# A minibinder for the signal peptidase TraF

The starting design was a 66-residue minibinder that lay against a strand of its target, the conjugative transfer signal peptidase TraF from Alphaproteobacteria. All structures and outcomes described here were computed, and none was checked by experiment.

Target sequence: MSTAVSPLLAAGLSLSLLAAAQIDRTPRLIWNASASVPVGLYVVRASNPPSLGNLVAVRLPKDLSSGMVERGYVSADTLLLKRIAAVSGMTVCRDGLDIAIGGTVVAQAVSADQQGRPLPSWTGCLTLASDEVFLLLAGVADSLDGRYFGPLSADTILGRAIPLWTFGGAEDA

Starting binder: MFELEKKGDRFYVYDINKDKYIESFSEDNPDEMFEKLKSYPKDEKLKEPFKIGMRMMFEILKELNQ

This is the structural model for those sequences.
């Protein structure tokens, strides 16, 4: 018996290890109805540290989201899907409506929403600290992202959003 | 953005960005969900994908909570 394990014990241990891995890593499943990224089903998994280019689920701090709640865009605990466009050590700048990363303009903001209400703004250049990220969907002109609220703490990231099954999105207009 | 939450023997459809539960259904009768949500989404092209996606979410969560 010293080195041999019965087939039933081996099967039981294998199932227990698989169940523990499932419980330890239970993903959060969400359906994205917003067109800024493809519509469909995503799994959100913890991701540390944040990696440049990842699509992530982010919860906006309440003080940043309050104006957007007032306009009816989002709730106070808004969850967004955005890409990490800059990480620690990179420099992001906003000059007027131009958004630059590493000295290159990559996106542009607008000053007001479709109803003429002012959108949040920031100005100047910020070099990201070790706990900061800059979230930007550069190819999406109407994305509510870092062009309006600047860098955020990395602890606003719930995890990496991985598409399980997505459908057409914005190109289905 | 939508999630399903299991509370006892019921599942609740939660609209994350409106912070609001919009429907609930029995885990023994998930077809109830489709009847209650037949007006969602308004875009006809997305109705079948939404139905499939919500069913997939239900089946995964049911498996994980057993």
């Amino acid at each position: 018996m010293s080195t041999a394990v019965s087939p039933l014990l081996a099967a039981g241990l294998s199932l227990s290890l698989l169940a523990a891995a499932q419980i330890d890593r239970t993903p959060r499943l969400i359906w994205n109805a917003s067109a800024s990224v493809p519509v469909g089903l995503y799994v959100v998994r913890a991701s540390n540290p944040p990696s440049l280019g990842n699509l992530v689920a982010v919860r906006l701090p309440k003080d940043l989201s309050s104006g957007m709640v007032e306009r009816g865009y989002v709730s106070a605990d808004t969850l967004l899907l955005k890409r990490i466009a800059a990480v620690s050590g990179m420099t992001v700048c906003r000059d007027g409506l131009d958004i630059a990363i590493g000295g290159t303009v990559v996106a542009q903001a607008v000053s007001a929403d479709q109803q003429g209400r002012p959108l949040p703004s920031w100005t100047g250049c910020l070099t990201l600290a070790s706990d900061e990220v800059f979230l930007l969907l550069a190819g999406v002109a109407d994305s509510l992202d870092g062009r309006y609220f600047g860098p955020l703490s990395a602890d606003t990231i719930l995890g990496r959003a991985i598409p399980l099954w997505t459908f057409g999105g914005a190109e289905d207009a | 953005m939508f999630e399903l939450e299991k509370k006892g023997d019921r599942f609740y459809v939660y609209d994350i960005n409106k912070d609001k539960y919009i429907e609930s259904f029995s885990e023994d009768n998930p077809d109830e969900m489709f009847e209650k949500l037949k007006s969602y989404p308004k875009d006809e092209k997305l109705k079948e994908p939404f139905k499939i996606g919500m069913r997939m979410m239900f089946e995964i969560l049911k498996e994980l909570n057993q």

The binder's first strand paired through the backbone of F2 with target W31, while E3 formed a salt bridge with target R28. M1 nestled among target I30, N32, L79 and L81, and a loop carrying I16 and N17 reached target S75 and L79. The second helix covered a hydrophobic surface made of target L29, I30, W31, L41, W165 and F167.

Each variant was built from the best design so far, called the reference, and compared with it. Residues belong to the binder unless marked as the target's.

## The first strand and second helix

Against the starting design, E3K was predicted to leave a poorer binder. The glutamate had paired with target R28 and rested on target I30, whereas the lysine only grazed target L29. Trading a salt bridge for a positive charge near an arginine probably explained the loss, and E3 stayed.

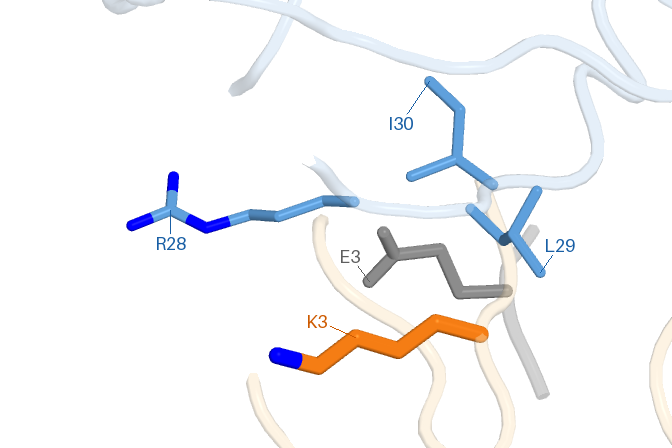
E3K beside target R28, L29 and I30, with the old side chain gray, the new one orange and target residues blue. Dashes in these pictures mark polar contacts in a single prediction; the discussion ignores those that don't recur across predictions.

According to the structural model, F2I/E3K/F50L decreased binding. The variant could not be placed reliably, so its contacts were unknown. It repeated the charge reversal and removed both phenylalanines that had lain against target W31, but the contribution of each swap could not be separated.

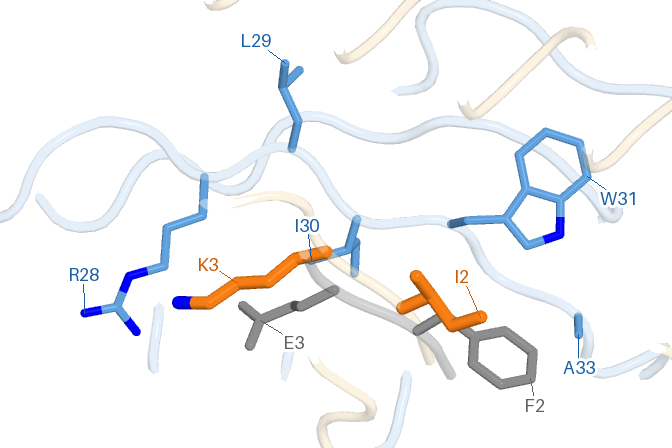
F2I and E3K with target R28, L29, I30, W31 and A33.

The predicted binding outcome for P49A/M57F/L64V was a loss, again without a dependable structure. P49 had met target W165 and F167, and L64 had no lasting contact. M57 had fitted among target L29, I30, W31 and L41, where a rigid ring may have been harder to accommodate than a flexible methionine. The starting design remained the reference.

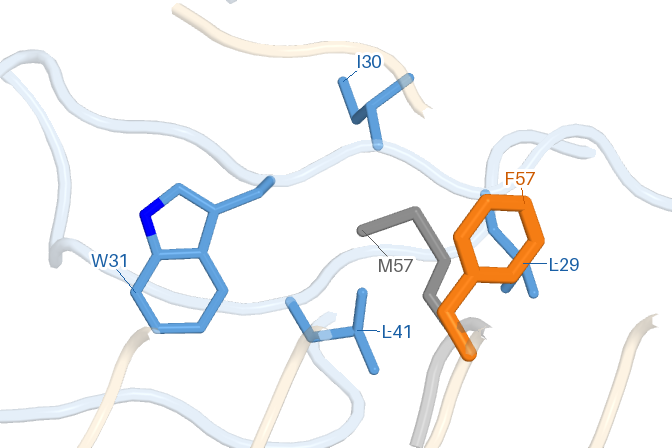
M57F, laid onto the earlier design's pose, with target L29, I30, W31 and L41.

## The loop at position 16 and the helices

I16Y/Y40Q/P41Q was modeled next, and it appeared to enhance binding greatly. I16 had offered only nonpolar contact with target I30 and L79. The tyrosine kept the L79 contact, lay against target R59, hydrogen-bonded to target R28 and made backbone bonds with target T78. Nearby, L4 paired with the backbone of target L29, and M1 and N17 bonded to target D77, although N17 lost its bond to target L79.

Q40 made no lasting contact and Q41 only brushed target W31 and A33. Tyrosine, which combines a broad ring with a polar tip, was thus the likeliest contributor, though it was not tested alone here. All three swaps entered the reference.

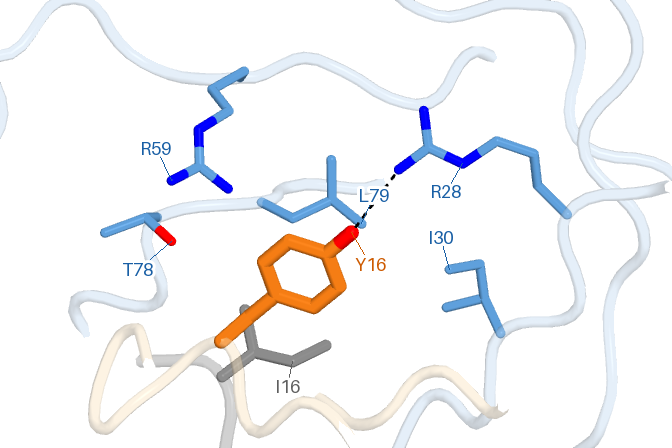
I16Y with target R28, I30, R59, T78 and L79.

In the model, E59D appeared to leave the binder no better or worse at binding. Neither acid held a contact with the target from this position in the second helix, so the shorter side chain presumably had little to disturb. E59 was retained.

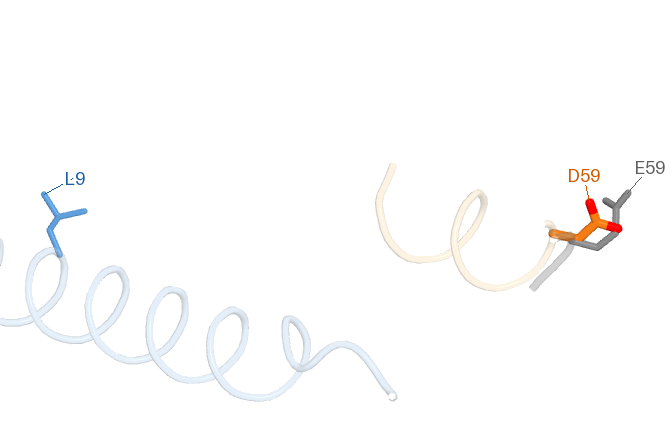
E59D with target L9.

As a variant of the reference, F2Y/Y16S/M56E was predicted to be a much weaker binder. Y2 preserved the contacts with target W31, but S16 lost those with target R28, R59 and L79. M56 had lain against target L41 and W165, whereas glutamate scarcely reached L41 and brought a charge to a hydrophobic patch. The binder shifted, L4 lost its strand pairing and D19 came close to the like-charged target D77. The swaps at 16 and 56 were the more plausible causes, and the variant was dropped.

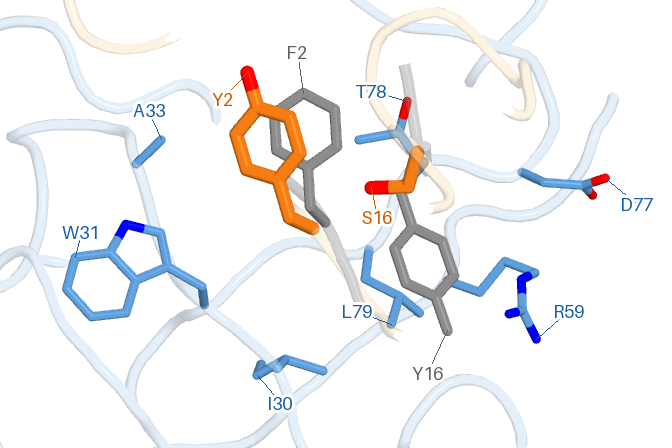
Y16S and F2Y with target I30, W31, A33, R59, D77, T78 and L79.

## Around target W31 and its neighbors

Relative to the reference, F2Q was predicted to leave binding about unchanged. Glutamine gave up the ring's contact with target W31 but kept the backbone hydrogen bond, suggesting that the main chain mattered more here than the side chain. The swap was not adopted at this step.

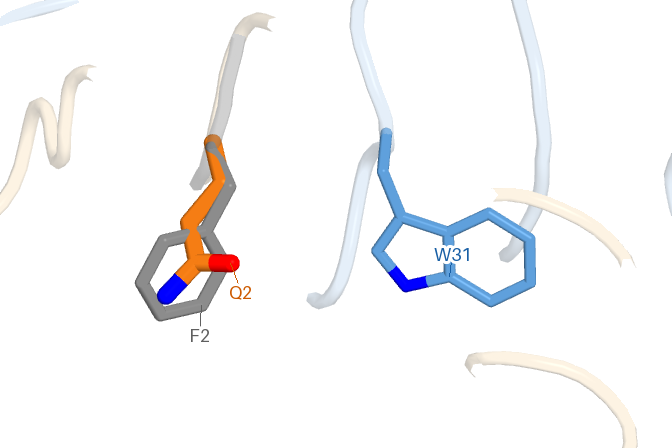
F2Q with target W31.

According to the model, L4V/P49A/L61F sharply decreased binding. V4 no longer paired with the backbone of target L29. A49 lost proline's contact with target F167 and only skimmed target W31 and W165, while F61 still met target L29 as leucine had. A loosened strand and poorer coverage of the aromatic patch could both have contributed, and none of the swaps was kept.

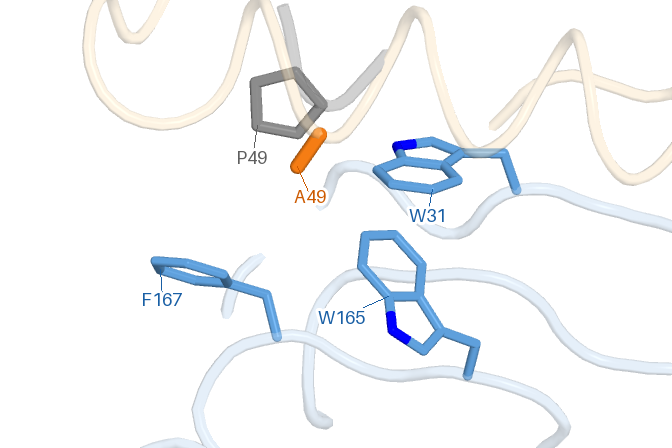
P49A with target W31, W165 and F167.

For E3Q/M57L/E63K, the computed outcome was a large loss, with no trustworthy placement on the target. Glutamine lacked the charge for a salt bridge with target R28, and branched leucine may have fitted poorly where M57 had met target L29, I30 and L41. E63 had made no lasting contact. The reference stood.

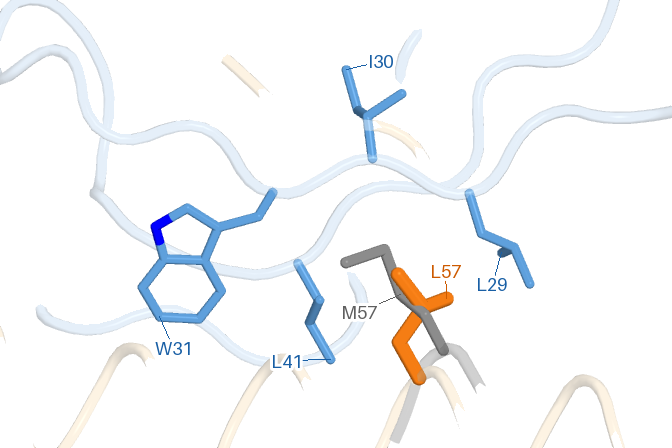
M57L with target L29, I30, W31 and L41.

When Y16L/Q40Y/Q41P was modeled, it appeared to impair binding severely. This variant was simply the starting design with leucine at 16. Like the original isoleucine, L16 lay against target I30 and L79. It made a backbone bond to target R59, but the bonds to target R28 and T78 disappeared, as did the L4 pairing and the links to target D77. Hydrophobic contact alone seemed a poor substitute for tyrosine, although the two reversions complicated the comparison. The variant was discarded.

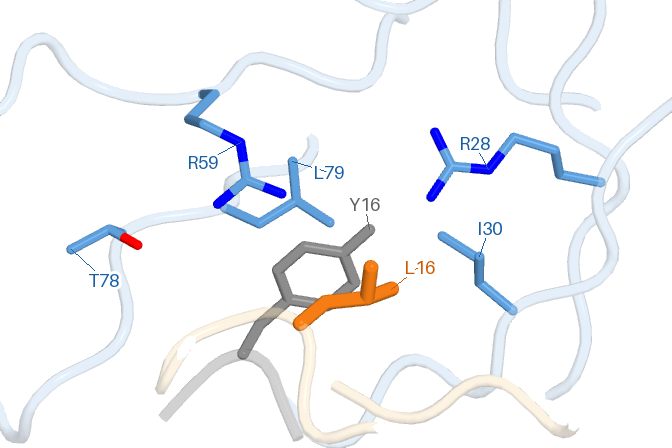
Y16L with target R28, I30, R59, T78 and L79.

In the model, F2Q/P49K/Q66K appeared to make the binder better at binding. Q2 again kept its backbone bond, and K66 lost a faint contact with target T26. Where proline had touched target F167, K49 lay against both W165 and F167 of the target. Lysine's long carbon chain and terminal charge can both interact favorably with aromatic rings. Because F2Q alone had been neutral, P49K was a reasonable but unproven source of the gain. All three swaps were carried forward.

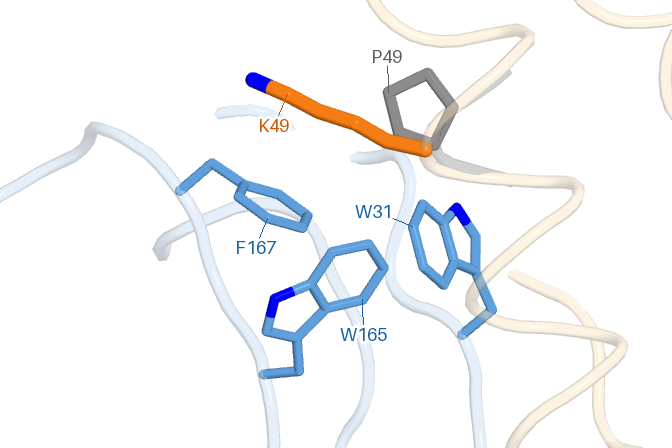
P49K with target W31, W165 and F167.

## The arginine contacts and the first helix

E3R/Y16W/M57L was predicted to bind far more weakly than the new reference, and its position on the target was uncertain. It altered both partners of target R28, replacing the acid with a positive charge and the tyrosine with a larger ring lacking a hydroxyl. With M57 changed as well, no single swap could be blamed, and none was retained.

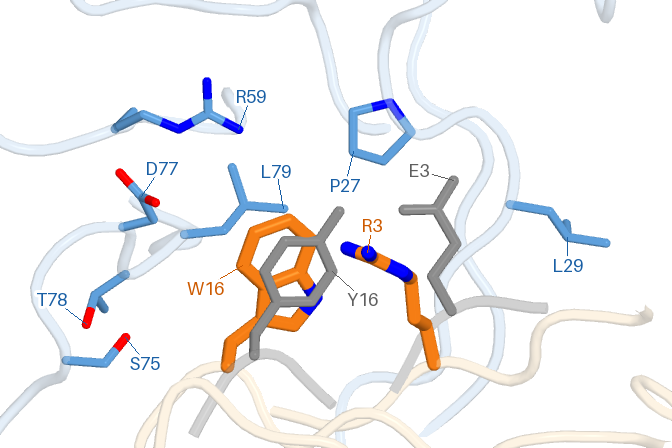
Y16W and E3R with target P27, L29, R59, S75, D77, T78 and L79.

Against the reference, Y16N/F50V/M57Q was predicted to give a much poorer binder. N16 still met target T78 and L79 but reached neither arginine. V50 remained against target W31, while Q57 lost target I30 and placed a polar amide between target L29 and L41. The L4 pairing and the bond from N17 to target D77 also vanished. Weakening the loop and helix together probably accounted for the result, and the variant was set aside.

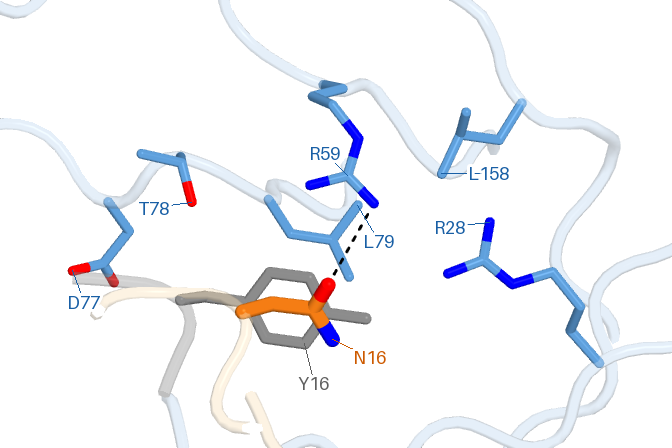
Y16N with target R28, R59, D77, T78, L79 and L158.

According to the structural model, M33K increased binding. Neither side chain made a lasting contact with the target from this position in the first helix, so the contacts did not explain the gain. The swap joined the reference.

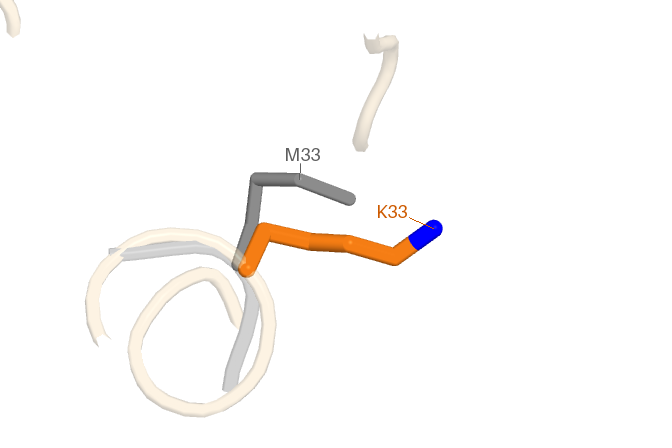
M33K, with the old binder laid onto the new pose and no target residue close enough to be drawn.

## The loop and the start of the second helix

The predicted outcome for Y16S alone was a loss. Serine kept the backbone bonds with target T78 and the contact with target L79, and it added a hydrogen bond to target D77. It no longer reached target R28 or R59, however. This single swap gave the most direct evidence for the value of the tyrosine side chain, and Y16 stayed.

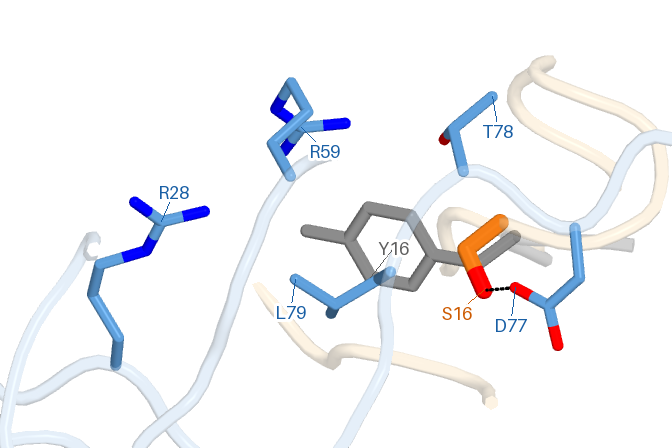
Y16S with target R28, R59, D77, T78 and L79.

E48P appeared in the model to impair binding severely, leaving no reliable bound arrangement. E48 had only brushed target S2, so lost contact was an unlikely explanation. Proline lacks an amide hydrogen and restricts the backbone, and it may have distorted the helix just before K49 and F50. The glutamate was kept.

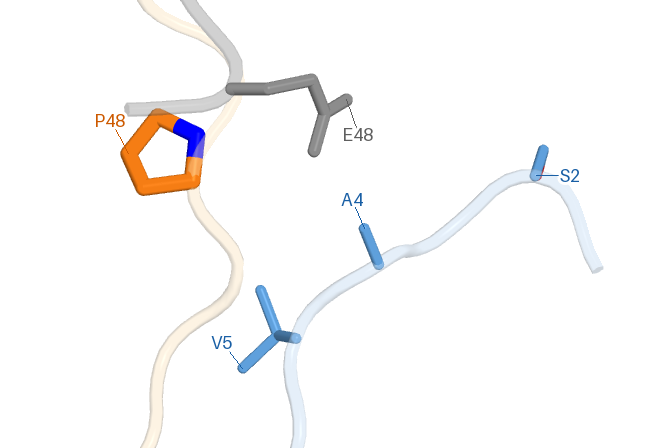
E48P, laid onto the earlier design's pose, with target S2, A4 and V5.

In the model, N17F/K51L/G53L appeared to make the binder far worse at binding, and no convincing complex emerged. N17 had bonded through its backbone to target D77, and K51 had grazed target T3. G53 had sat in light contact with target W31, L41 and W165, where a leucine might have pushed the helix away, though that swap was not isolated. The variant was not adopted.

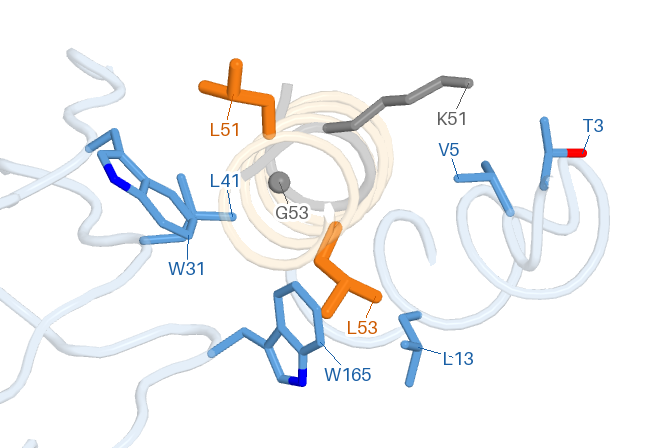
G53L and K51L, laid onto the earlier design's pose, with target T3, V5, L13, W31, L41 and W165.

## The assembled interface

The best design carried F2Q/I16Y/M33K/Y40Q/P41Q/P49K/Q66K. It was predicted to bind far better than the starting design, and its interface was modeled with confidence.

Final binder: MQELEKKGDRFYVYDYNKDKYIESFSEDNPDEKFEKLKSQQKDEKLKEKFKIGMRMMFEILKELNK

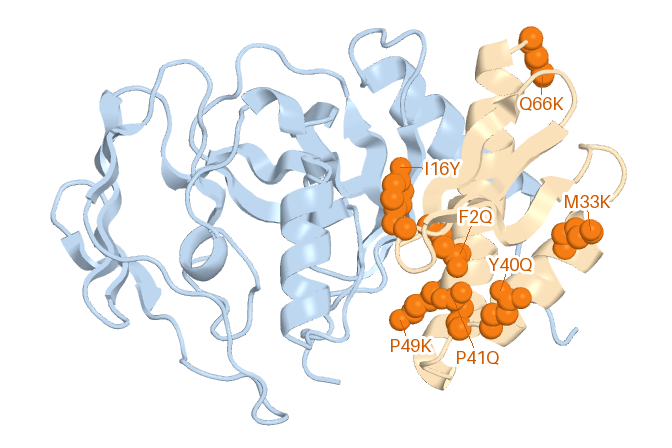
The whole final complex, with the target pale blue, the binder pale orange and side chains that differ from the start shown as orange spheres.

The predictions favored a binder that paired with the target's strand through the backbones of positions 2 and 4, with either phenylalanine or glutamine acceptable at 2 and M1 tucked against target I30, L79 and L81. They favored an acid at 3 for target R28, and tyrosine at 16 to reach target R28 and R59 while its backbone held target T78. In the final model, N17 also bonded to target D77, and D19 formed a salt bridge with target R59.

Along the second helix, the preferred design covered target L29, W31, L41 and W165 with the nonpolar F50, I52, M56, M57, I60 and L61, and laid the long side chain of K49 against target W165 and F167. Lysine was also favored at 33, for reasons the interface did not reveal.

Single swaps argued against lysine at 3, serine at 16 and proline at 48. Combined swaps suggested, less firmly, avoiding alanine at 49, bulk at 53, a negative charge at 56 and replacement of the methionine at 57.